# Shaping a nanobody against RraB

An acidic protein surface poses an awkward problem: its carboxylates are comfortable in water, and a binder that covers them must repay the lost solvation while also fitting the nonpolar groups between them. The site on RraB, a ribonuclease E inhibitor from Bacteroidota, presented such a mixture across a helix, several strands and their neighbouring loops.

The target sequence was: MSQYITKESNNENIVEQKEMNGHTFSILIDKRYKEFEEVQLDFYFYSDDPVKLEKLAENLSSKGYEMDVVEESSSENEFVLDGTSIAINLSIENLNKWTTEMCNLGLSHDCEFSGWELEI

The starting nanobody was: QVQLQESGGGLVQAGGSLRLSCAASGHTNGILPMGWFRQAPGKEREFVGAIVLGIDLTSYADSVKDRFTISRDNAKNTVYLEMNNLKPEDTAVYYCAARQFVIPDPYRPHRYTYWGQGTQVTVSS

In silico complex, binder last:
């Protein structure tokens, strides 16, 4: 199979995701949530091959995550996998730790962790 | 229900400038991440830039960086796309889009829930 992401691009993504976590966390605390509240995050991965995402979904399901079916994305030859996390205690430290783990798990399956969202 | 209305499109000579507007109405809750996309004939819809309402965080596609600027007027619930040094390659229908979630991935159109009907920008050589 062709390579979709690299170790280098994953390292850059981790940096970018942590930077975005800082901004997102501030908005959530300002508007709707309390620090240290238990939340479940919706998150998503992308890849160029649905089989890569399906195997990632099996791994995440075995860890207790709720996973959707793989779908086509907005772009040709791009697929997306959405899921809902296990309970996370809402702090910037926990978000950054979880984000890093998700990025690295994605790398091992050649899938890009694209972020998480929570309703505001 | 959020409704988006673009305006400000038109015909402009290469090197010229144009400002697009996107007015949001309906139940916005005051936080509305918004993005600009464009689609030229025969091409896929592509990301132009985005702004997260409330903190003025912006990002841009490489092809328009340093030429396009996104800004907003919170009092009017309106986001602007200021386009400078326009090129024929910028010719497209421009769409604004929005979603009532904090989105860390503004580049992908399928993440956006609400879309305007588009405004044509034509750049003549």
């Amino acid at each position: 199979m062709s390579q979709y992401i690299t170790k280098e691009s994953n390292n850059e993504n981790i940096v970018e995701q942590k930077e975005m976590n800082g901004h997102t966390f501030s908005i959530l605390i300002d508007k709707r949530y309390k620090e240290f509240e238990e939340v479940q995050l919706d998150f998503y991965f992308y890849s160029d091959d649905p089989v890569k995402l399906e195997k990632l979904a099996e791994n995440l399901s075995s860890k207790g995550y709720e996973m959707d079916v793989v779908e086509e994305s907005s772009s040709e030859n791009e697929f997306v996998l959405d899921g809902t996390s296990i309970a996370i205690n809402l702090s910037i430290e926990n978000l950054n730790k979880w984000t890093t783990e998700m990025c690295n798990l994605g790398l091992s399956h050649d899938c890009e962790f694209s972020g998480w969202e929570l309703e505001i | 229900q959020v409704q988006l209305q673009e305006s400000g499109g038109g015909l402009v000579q290469a090197g010229g400038s144009l400002r697009l507007s996107c007015a949001a109405s309906g139940h916005t809750n005051g936080i509305l991440p918004m993005g600009w996309f464009r689609q030229a004939p025969g091409k896929e819809r592509e990301f132009v830039g985005a702004i997260v309402l409330g903190i003025d965080l912006t990002s841009y596609a490489d092809s328009v960086k340093d030429r396009f600027t996104i800004s907003r007027d919170n009092a009017k619930n309106t986001v602007y796309l200021e386009m400078n040094n326009l090129k024929p390659e910028d010719t497209a229908v421009y769409y604004c889009a929005a979603r009532q979630f904090v989105i860390p991935d503004p580049y992908r159109p399928h993440r956006y829930t609400y879309w305007g009907q588009g405004t044509q920008v034509t750049v003549s050589s």

All structures and binding effects described here were computed predictions, not measurements. Residues are numbered sequentially along each chain, without an antibody numbering scheme.

At the start, the binder's CDR2 lay against the target helix, while CDR3 reached across the strands and loops and formed salt bridges with the target's Glu78, Asp82 and Glu117. Each candidate was made by editing the current lead, the best nanobody up to that point.

## CDR3 along the target's strands

The first candidate combined Pro104Ser and His110Glu, and the modelled interaction got stronger. Proline had rested on the target's Gly115, whereas serine hydrogen-bonded to its Trp116 through both backbone and side chain. Proline has no backbone NH, so replacing it plausibly helped the loop pair with this strand. Glu110 kept histidine's hydrogen bond to the target's Tyr46, left Val80 and added bonds to Ser74. The binder's framework residue Glu44 also met the target's Ser75 and Glu76. Both edits were carried forward, their contributions unseparated.

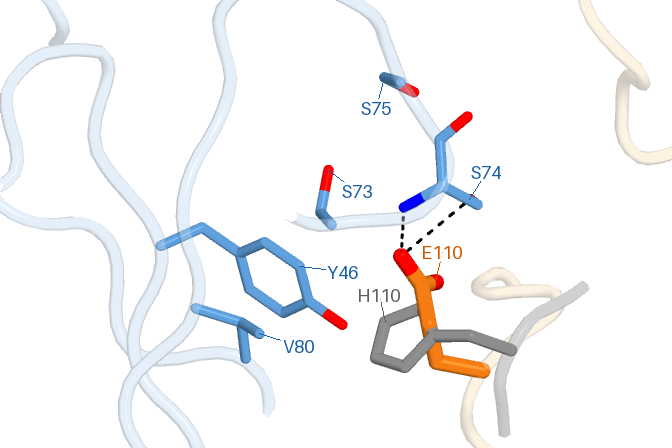
His110Glu is shown with the old side chain in gray, the new one in orange and target residues, including Tyr46, Ser74 and Val80, in blue. Dashes in these pictures mark polar contacts in a single prediction; a bond that most other predictions lack is treated as absent in the text.

With Arg99Tyr and Ser104Gln, predicted binding was weaker than for the current lead. Tyrosine still hydrogen-bonded to the target's Glu117 but could not replace arginine's salt bridge. Glutamine kept the backbone pairing with the target's Trp116 and reached Met20, Asn21 and Thr24, while giving up serine's side-chain bonds to Trp116. Either loss may have outweighed the new contacts, and neither edit was kept.

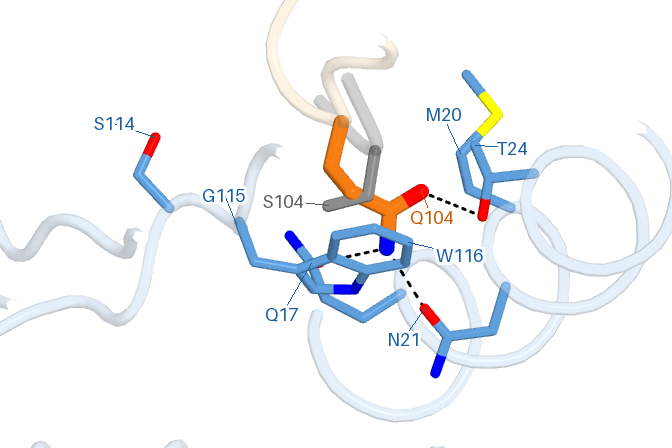
Ser104Gln is shown among the target's Met20, Asn21, Thr24 and Trp116.

Arg99Lys with Asp105Asn was predicted to boost binding. Lysine preserved the salt bridge to the target's Glu117. Asparagine dropped aspartate's bond to the target's Gln17 but held Ser114 through both side chain and backbone, and the binder's Arg111 regained a salt bridge to the target's Asp82. Shedding a negative charge near an acidic surface may have helped, although neither edit was tested alone. This became the current lead.

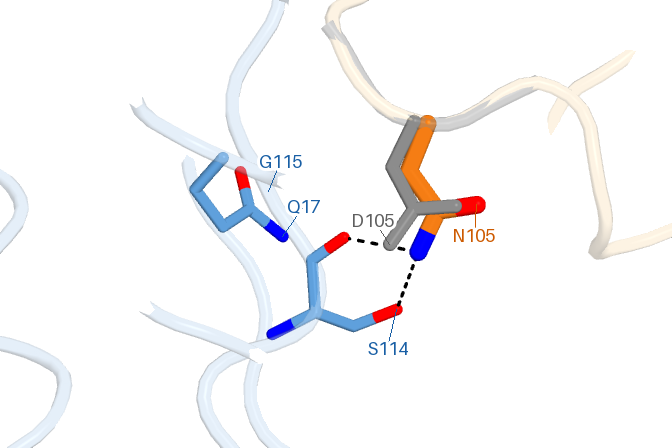
Asp105Asn is shown beside the target's Gln17, Ser114 and Gly115.

## The helix face and the target's C-terminal segment

Val52Ile and Val102Ile left predicted binding essentially unchanged. Binder position 52 only grazed the target's Ile27 with either side chain. Val102 already nestled against the target's Thr24, Leu28, Trp116 and Ile120, with a backbone hydrogen bond to Leu118. Isoleucine added packing against Ile27 and Leu118 to no evident benefit, suggesting that valine filled this hydrophobic patch adequately. The current lead stayed.

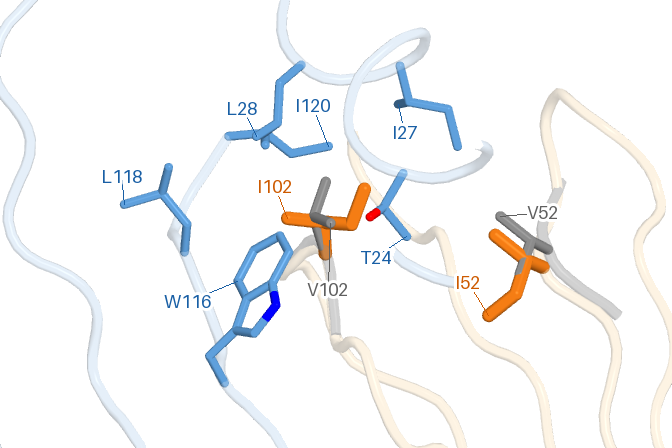
Val102Ile and Val52Ile are shown with the target's Thr24, Ile27, Leu28, Trp116, Leu118 and Ile120.

The next candidate carried Leu57Tyr and Phe101Val, which strengthened the modelled interaction. Tyrosine lay against the target's Met20 and His23, as leucine had, and valine retained phenylalanine's partners on the target, Glu117, Leu118 and Glu119. These unchanged contacts did not explain the gain, though a β-branched valine might favor an extended backbone here. Both edits were adopted.

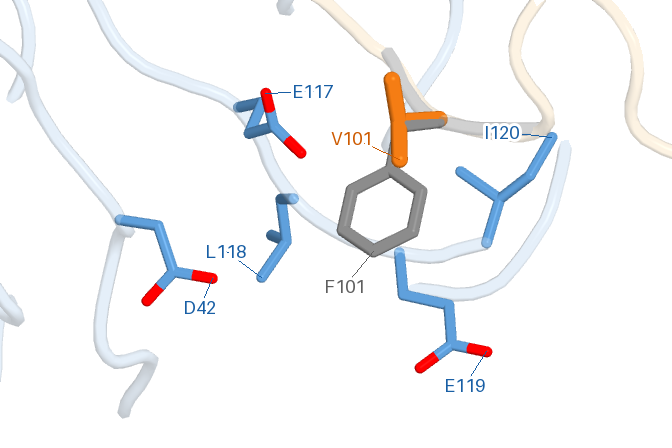
Phe101Val is shown alongside the target's Glu117, Leu118 and Glu119.

Ile103Met, made alone, gave stronger predicted binding and was retained. Isoleucine had pressed against the target's Glu117, while methionine only brushed that residue, Met20, Thr24 and Trp116. The binder's Glu110 also recovered packing on the target's Ser74. The credit belonged to this edit, but the mechanism was unclear; a flexible, unbranched chain may have fitted more easily.

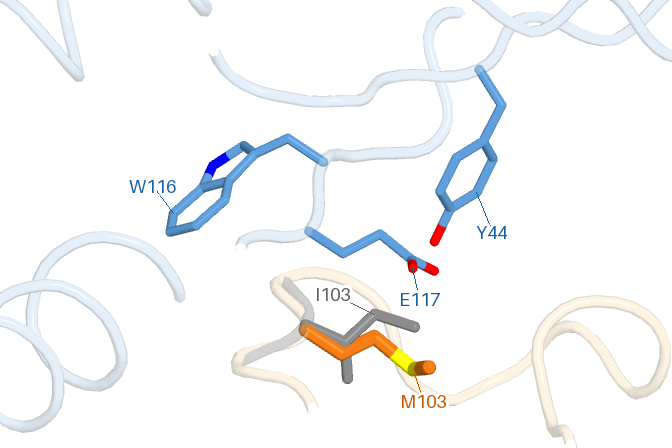
Ile103Met is shown near the target's Tyr44, Trp116 and Glu117.

## The surface around the target's Tyr44 and Tyr46

Leu32Phe, Arg108Gly and Arg111Tyr together were predicted to diminish binding greatly. No reliable bound arrangement emerged, so only the old contacts could be read. Leu32 had touched the target's Ile120. Arg108 had lain on the target's Tyr46 and formed salt bridges with Glu78 and Glu112, while Arg111 had lain on its Tyr44 and paired with Asp82. Removing both arginines from an acidic surface was a likely cause, and the candidate was discarded.

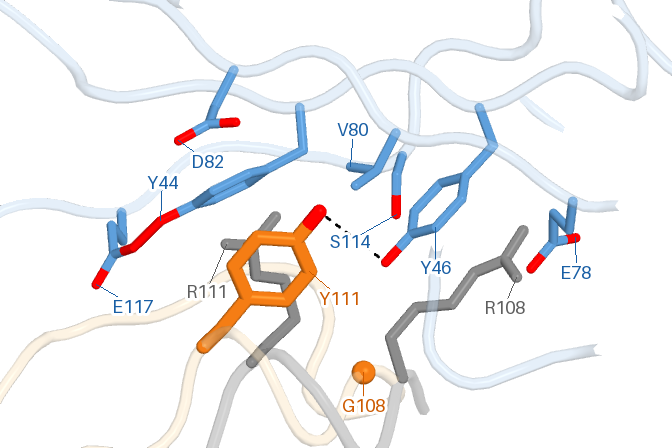
Arg111Tyr and Arg108Gly are shown with the target's Tyr44, Tyr46, Glu78 and Asp82.

After Pro109Arg and Glu110Arg, the modelled interaction became far weaker. Proline had only skimmed the target's Ser74, and Arg109 formed hydrogen bonds to it and to Tyr46. However, Arg110 abandoned glutamate's bonds to those same residues and settled on the target's Tyr44. The nanobody shifted, and its Glu44 lost the target's Ser75 and Glu76. Added positive charge apparently could not make up for disturbed local geometry, so the current lead stood.

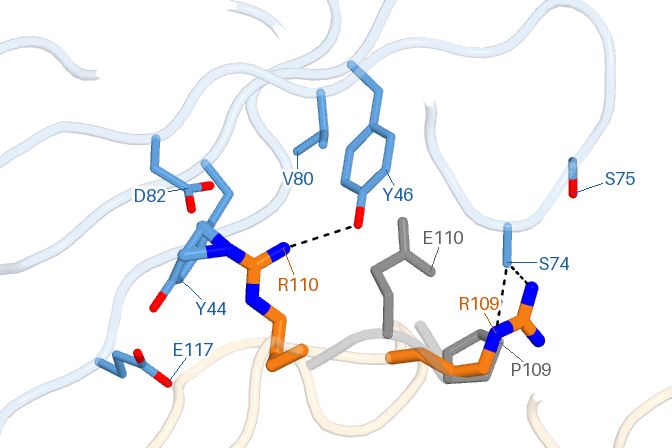
Glu110Arg and Pro109Arg are shown near the target's Tyr44, Tyr46 and Ser74.

## Along the helix and its margins

Val102Leu with Tyr107Thr made no appreciable difference to predicted binding. Leucine reproduced valine's hydrophobic contacts and its backbone bond to the target's Leu118, again suggesting tolerance among aliphatic side chains. Neither residue at binder position 107 had a consistent partner in these models. The edits were left behind.

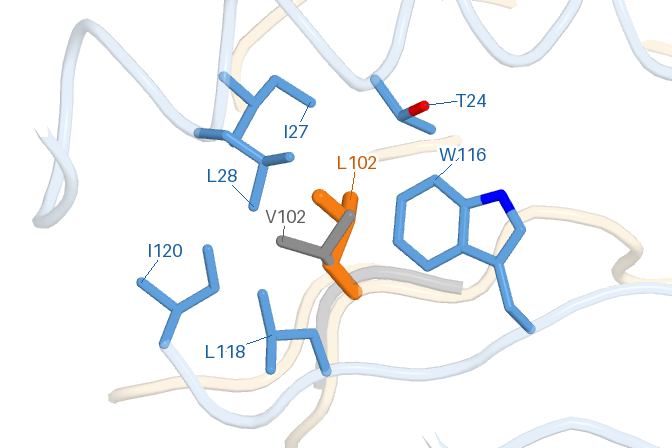
Val102Leu is shown among the target's Thr24, Ile27, Leu28, Trp116, Leu118 and Ile120.

For Leu32Gln, Met34Val and Val52Leu, predicted binding was stronger. Binder residue 32 moved from the target's Ile120 to Ile27. Leu52 lightly approached the target's His23 and Thr24 as well as Met20 and Ile27, while binder residue 34 made no lasting contact before or after. The binder's Lys99 gained packing on the target's Glu117. A subtle resettling of the loops was possible, but no single edit could be credited. All three entered the current lead.

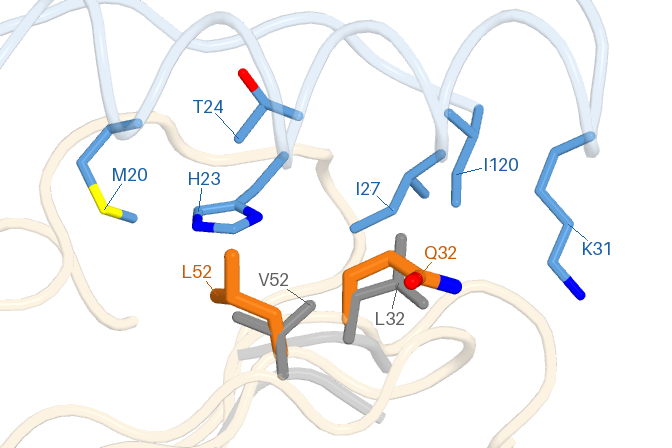
Leu32Gln and Val52Leu are shown with the target's Met20, His23, Thr24, Ile27 and Ile120.

Tyr107Leu on its own left the modelled interaction about as strong as before. In the current lead, tyrosine now touched and hydrogen-bonded to the target's Glu16, and leucine lost both contacts. They therefore seemed dispensable, perhaps because water could satisfy the glutamate equally well. Tyrosine remained.

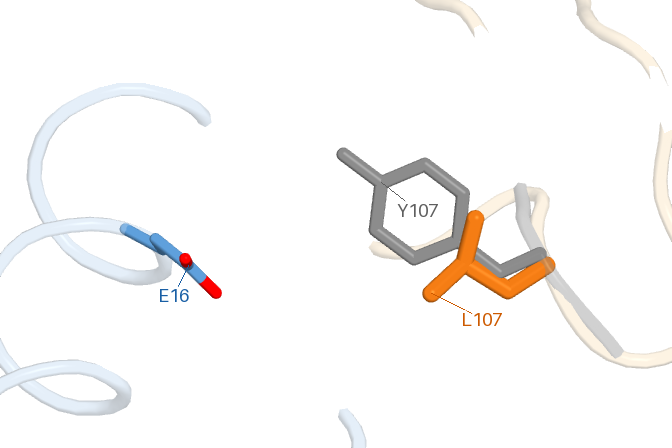
Tyr107Leu is shown beside the target's Glu16.

A candidate bearing Leu53Tyr, Met103Asn and Asn105Gln had much weaker predicted binding. Binder position 53 stayed at the fringe of the target's Ile27. Asn103 replaced methionine's light touches with hydrogen bonds to the target's Gln17, Asn21, Thr24 and Trp116, and Gln105 kept hold of its Ser114 while adding Glu112. The binder's Lys99 lost its packing on the target's Glu117. The contacts did not readily explain so large a decline, although new hydrogen bonds need not repay the cost of desolvating polar groups. None of the edits was kept.

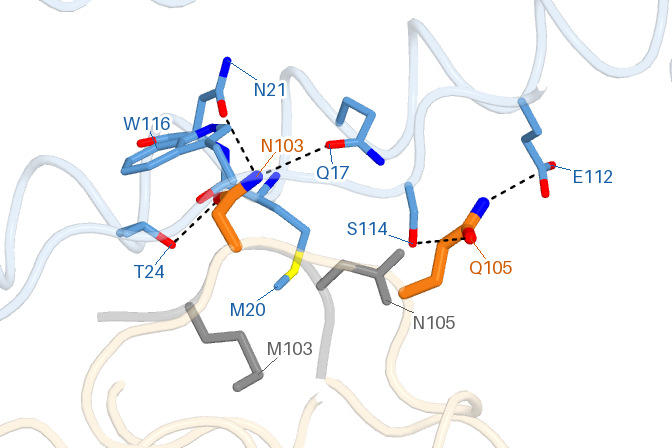
Met103Asn and Asn105Gln are shown with the target's Gln17, Asn21, Thr24, Glu112, Ser114 and Trp116.

## Across the helix and strands

Gln32Arg, Tyr57Lys and Arg108Gln sharply weakened the modelled interaction. Arg32 touched the target's Ile27 and Ile120 but brought a positive charge close to its Lys31. Lys57 stayed on the target's Met20 and His23 without the bond that tyrosine by now made to Glu19. Gln108 still lay on the target's Tyr46 but lost the salt bridges to Glu78 and Glu112. Repulsion and lost charge pairing could both have contributed, and the candidate was set aside.

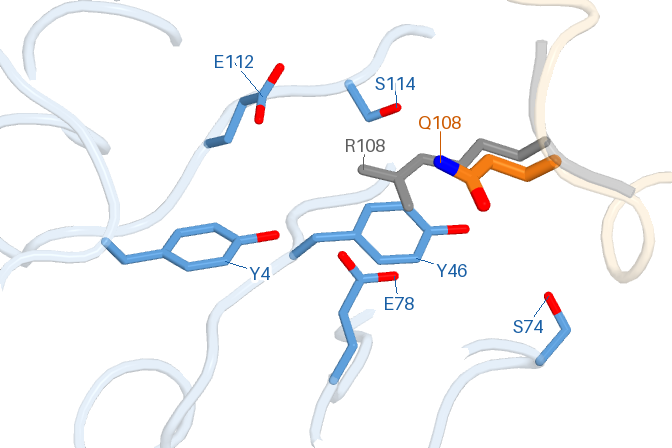
Arg108Gln is shown near the target's Tyr46, Glu78 and Glu112.

The pairing of Ile55Leu with Ser104Gly was predicted to diminish binding. Leucine kept isoleucine's contacts with the target's His23 and Ile27. Glycine preserved the backbone pairing with the target's Trp116 but lost serine's additional hydrogen bond and packing there. That loss, along with glycine's flexibility, offered the likelier explanation, though the edits were not separated. The current lead was unchanged.

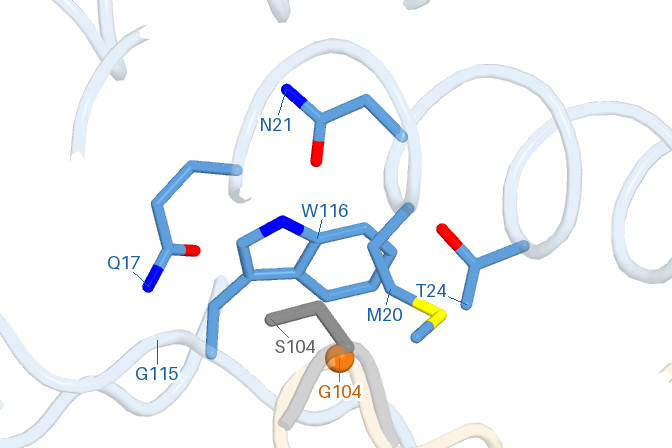
Ser104Gly is shown with the target's Gln17, Gly115 and Trp116.

Predicted binding held roughly steady with Val101Ile and Glu110Asp. Isoleucine, also β-branched, covered the same target stretch from Glu117 to Glu119. The shorter aspartate kept the target's Tyr46 but no longer reached Ser74. Either that contact mattered little or gains elsewhere offset it, such as a bond from the binder's Arg111 to the target's Tyr46. Neither edit was adopted.

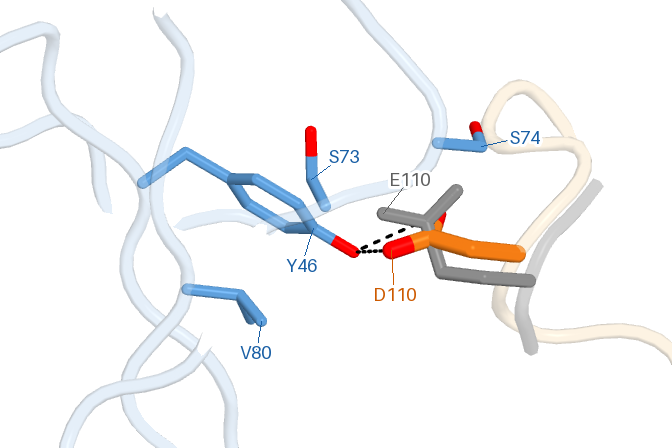
Glu110Asp is shown beside the target's Tyr46, Ser73, Ser74 and Val80.

Tyr57Phe and Asn105Lys produced a modelled interaction comparable to that of the current lead. Phenylalanine stayed against the target's Met20 and His23 without bonding to Glu19, suggesting that the hydroxyl was not essential. Lysine exchanged asparagine's hydrogen bonds to the target's Ser114 for one to Asn13, and lay along Gln17, Ser114 and Gly115. These edits were not carried forward.

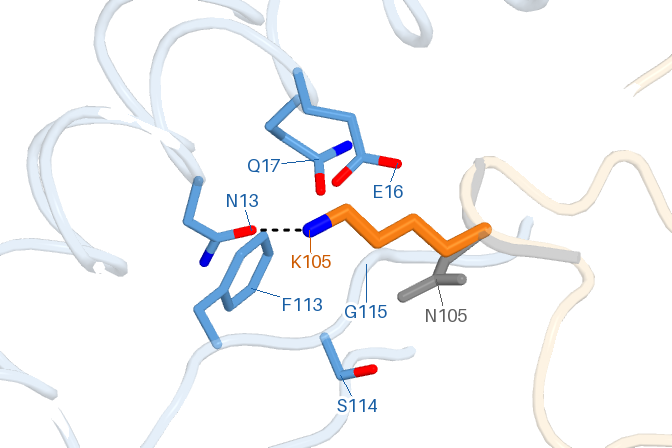
Asn105Lys is shown among the target's Asn13, Gln17, Ser114 and Gly115.

## The interface as a whole

The best design carried Leu32Gln, Met34Val, Val52Leu, Leu57Tyr, Arg99Lys, Phe101Val, Ile103Met, Pro104Ser, Asp105Asn and His110Glu. Its predicted binding was far stronger than that of the starting nanobody, and its interface was modelled with confidence.

Its sequence was: QVQLQESGGGLVQAGGSLRLSCAASGHTNGIQPVGWFRQAPGKEREFVGAILLGIDYTSYADSVKDRFTISRDNAKNTVYLEMNNLKPEDTAVYYCAAKQVVMSNPYRPERYTYWGQGTQVTVSS

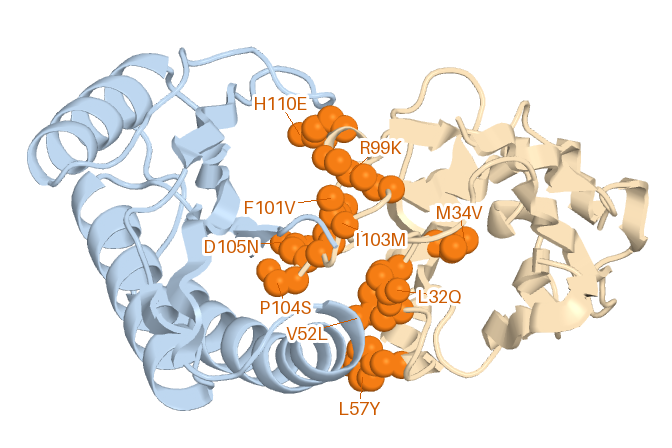
The whole final complex is shown with the target in pale blue, the binder in pale orange and the side chains that differ from the start as orange spheres.

The predictions favored a binder whose CDR3 paired its backbone with the target's Trp116 and Leu118. Along that loop, they favored a β-branched residue at 101, an aliphatic one at 102, methionine at 103 and a small hydrogen-bonding serine at 104, with asparagine or possibly lysine at 105. Against the helix, they supported an aliphatic side chain at binder position 55 and an aromatic ring at 57. Most of these preferences were inferred from combined edits; among the gains, only Ile103Met was isolated.

Charge was favored where it had a specific partner: the binder's Lys99 with the target's Glu117, Arg108 with the target's Glu78 and Glu112, and Arg111 with the target's Asp82. Even on this acidic protein, binder position 110 suited a carboxylate bonded to the target's Tyr46. The predictions argued against removing those salt bridges, placing arginines at 109 and 110, bringing positive charge near the target's Lys31, or adding polar side chains at 103 and 104 merely to collect more hydrogen bonds.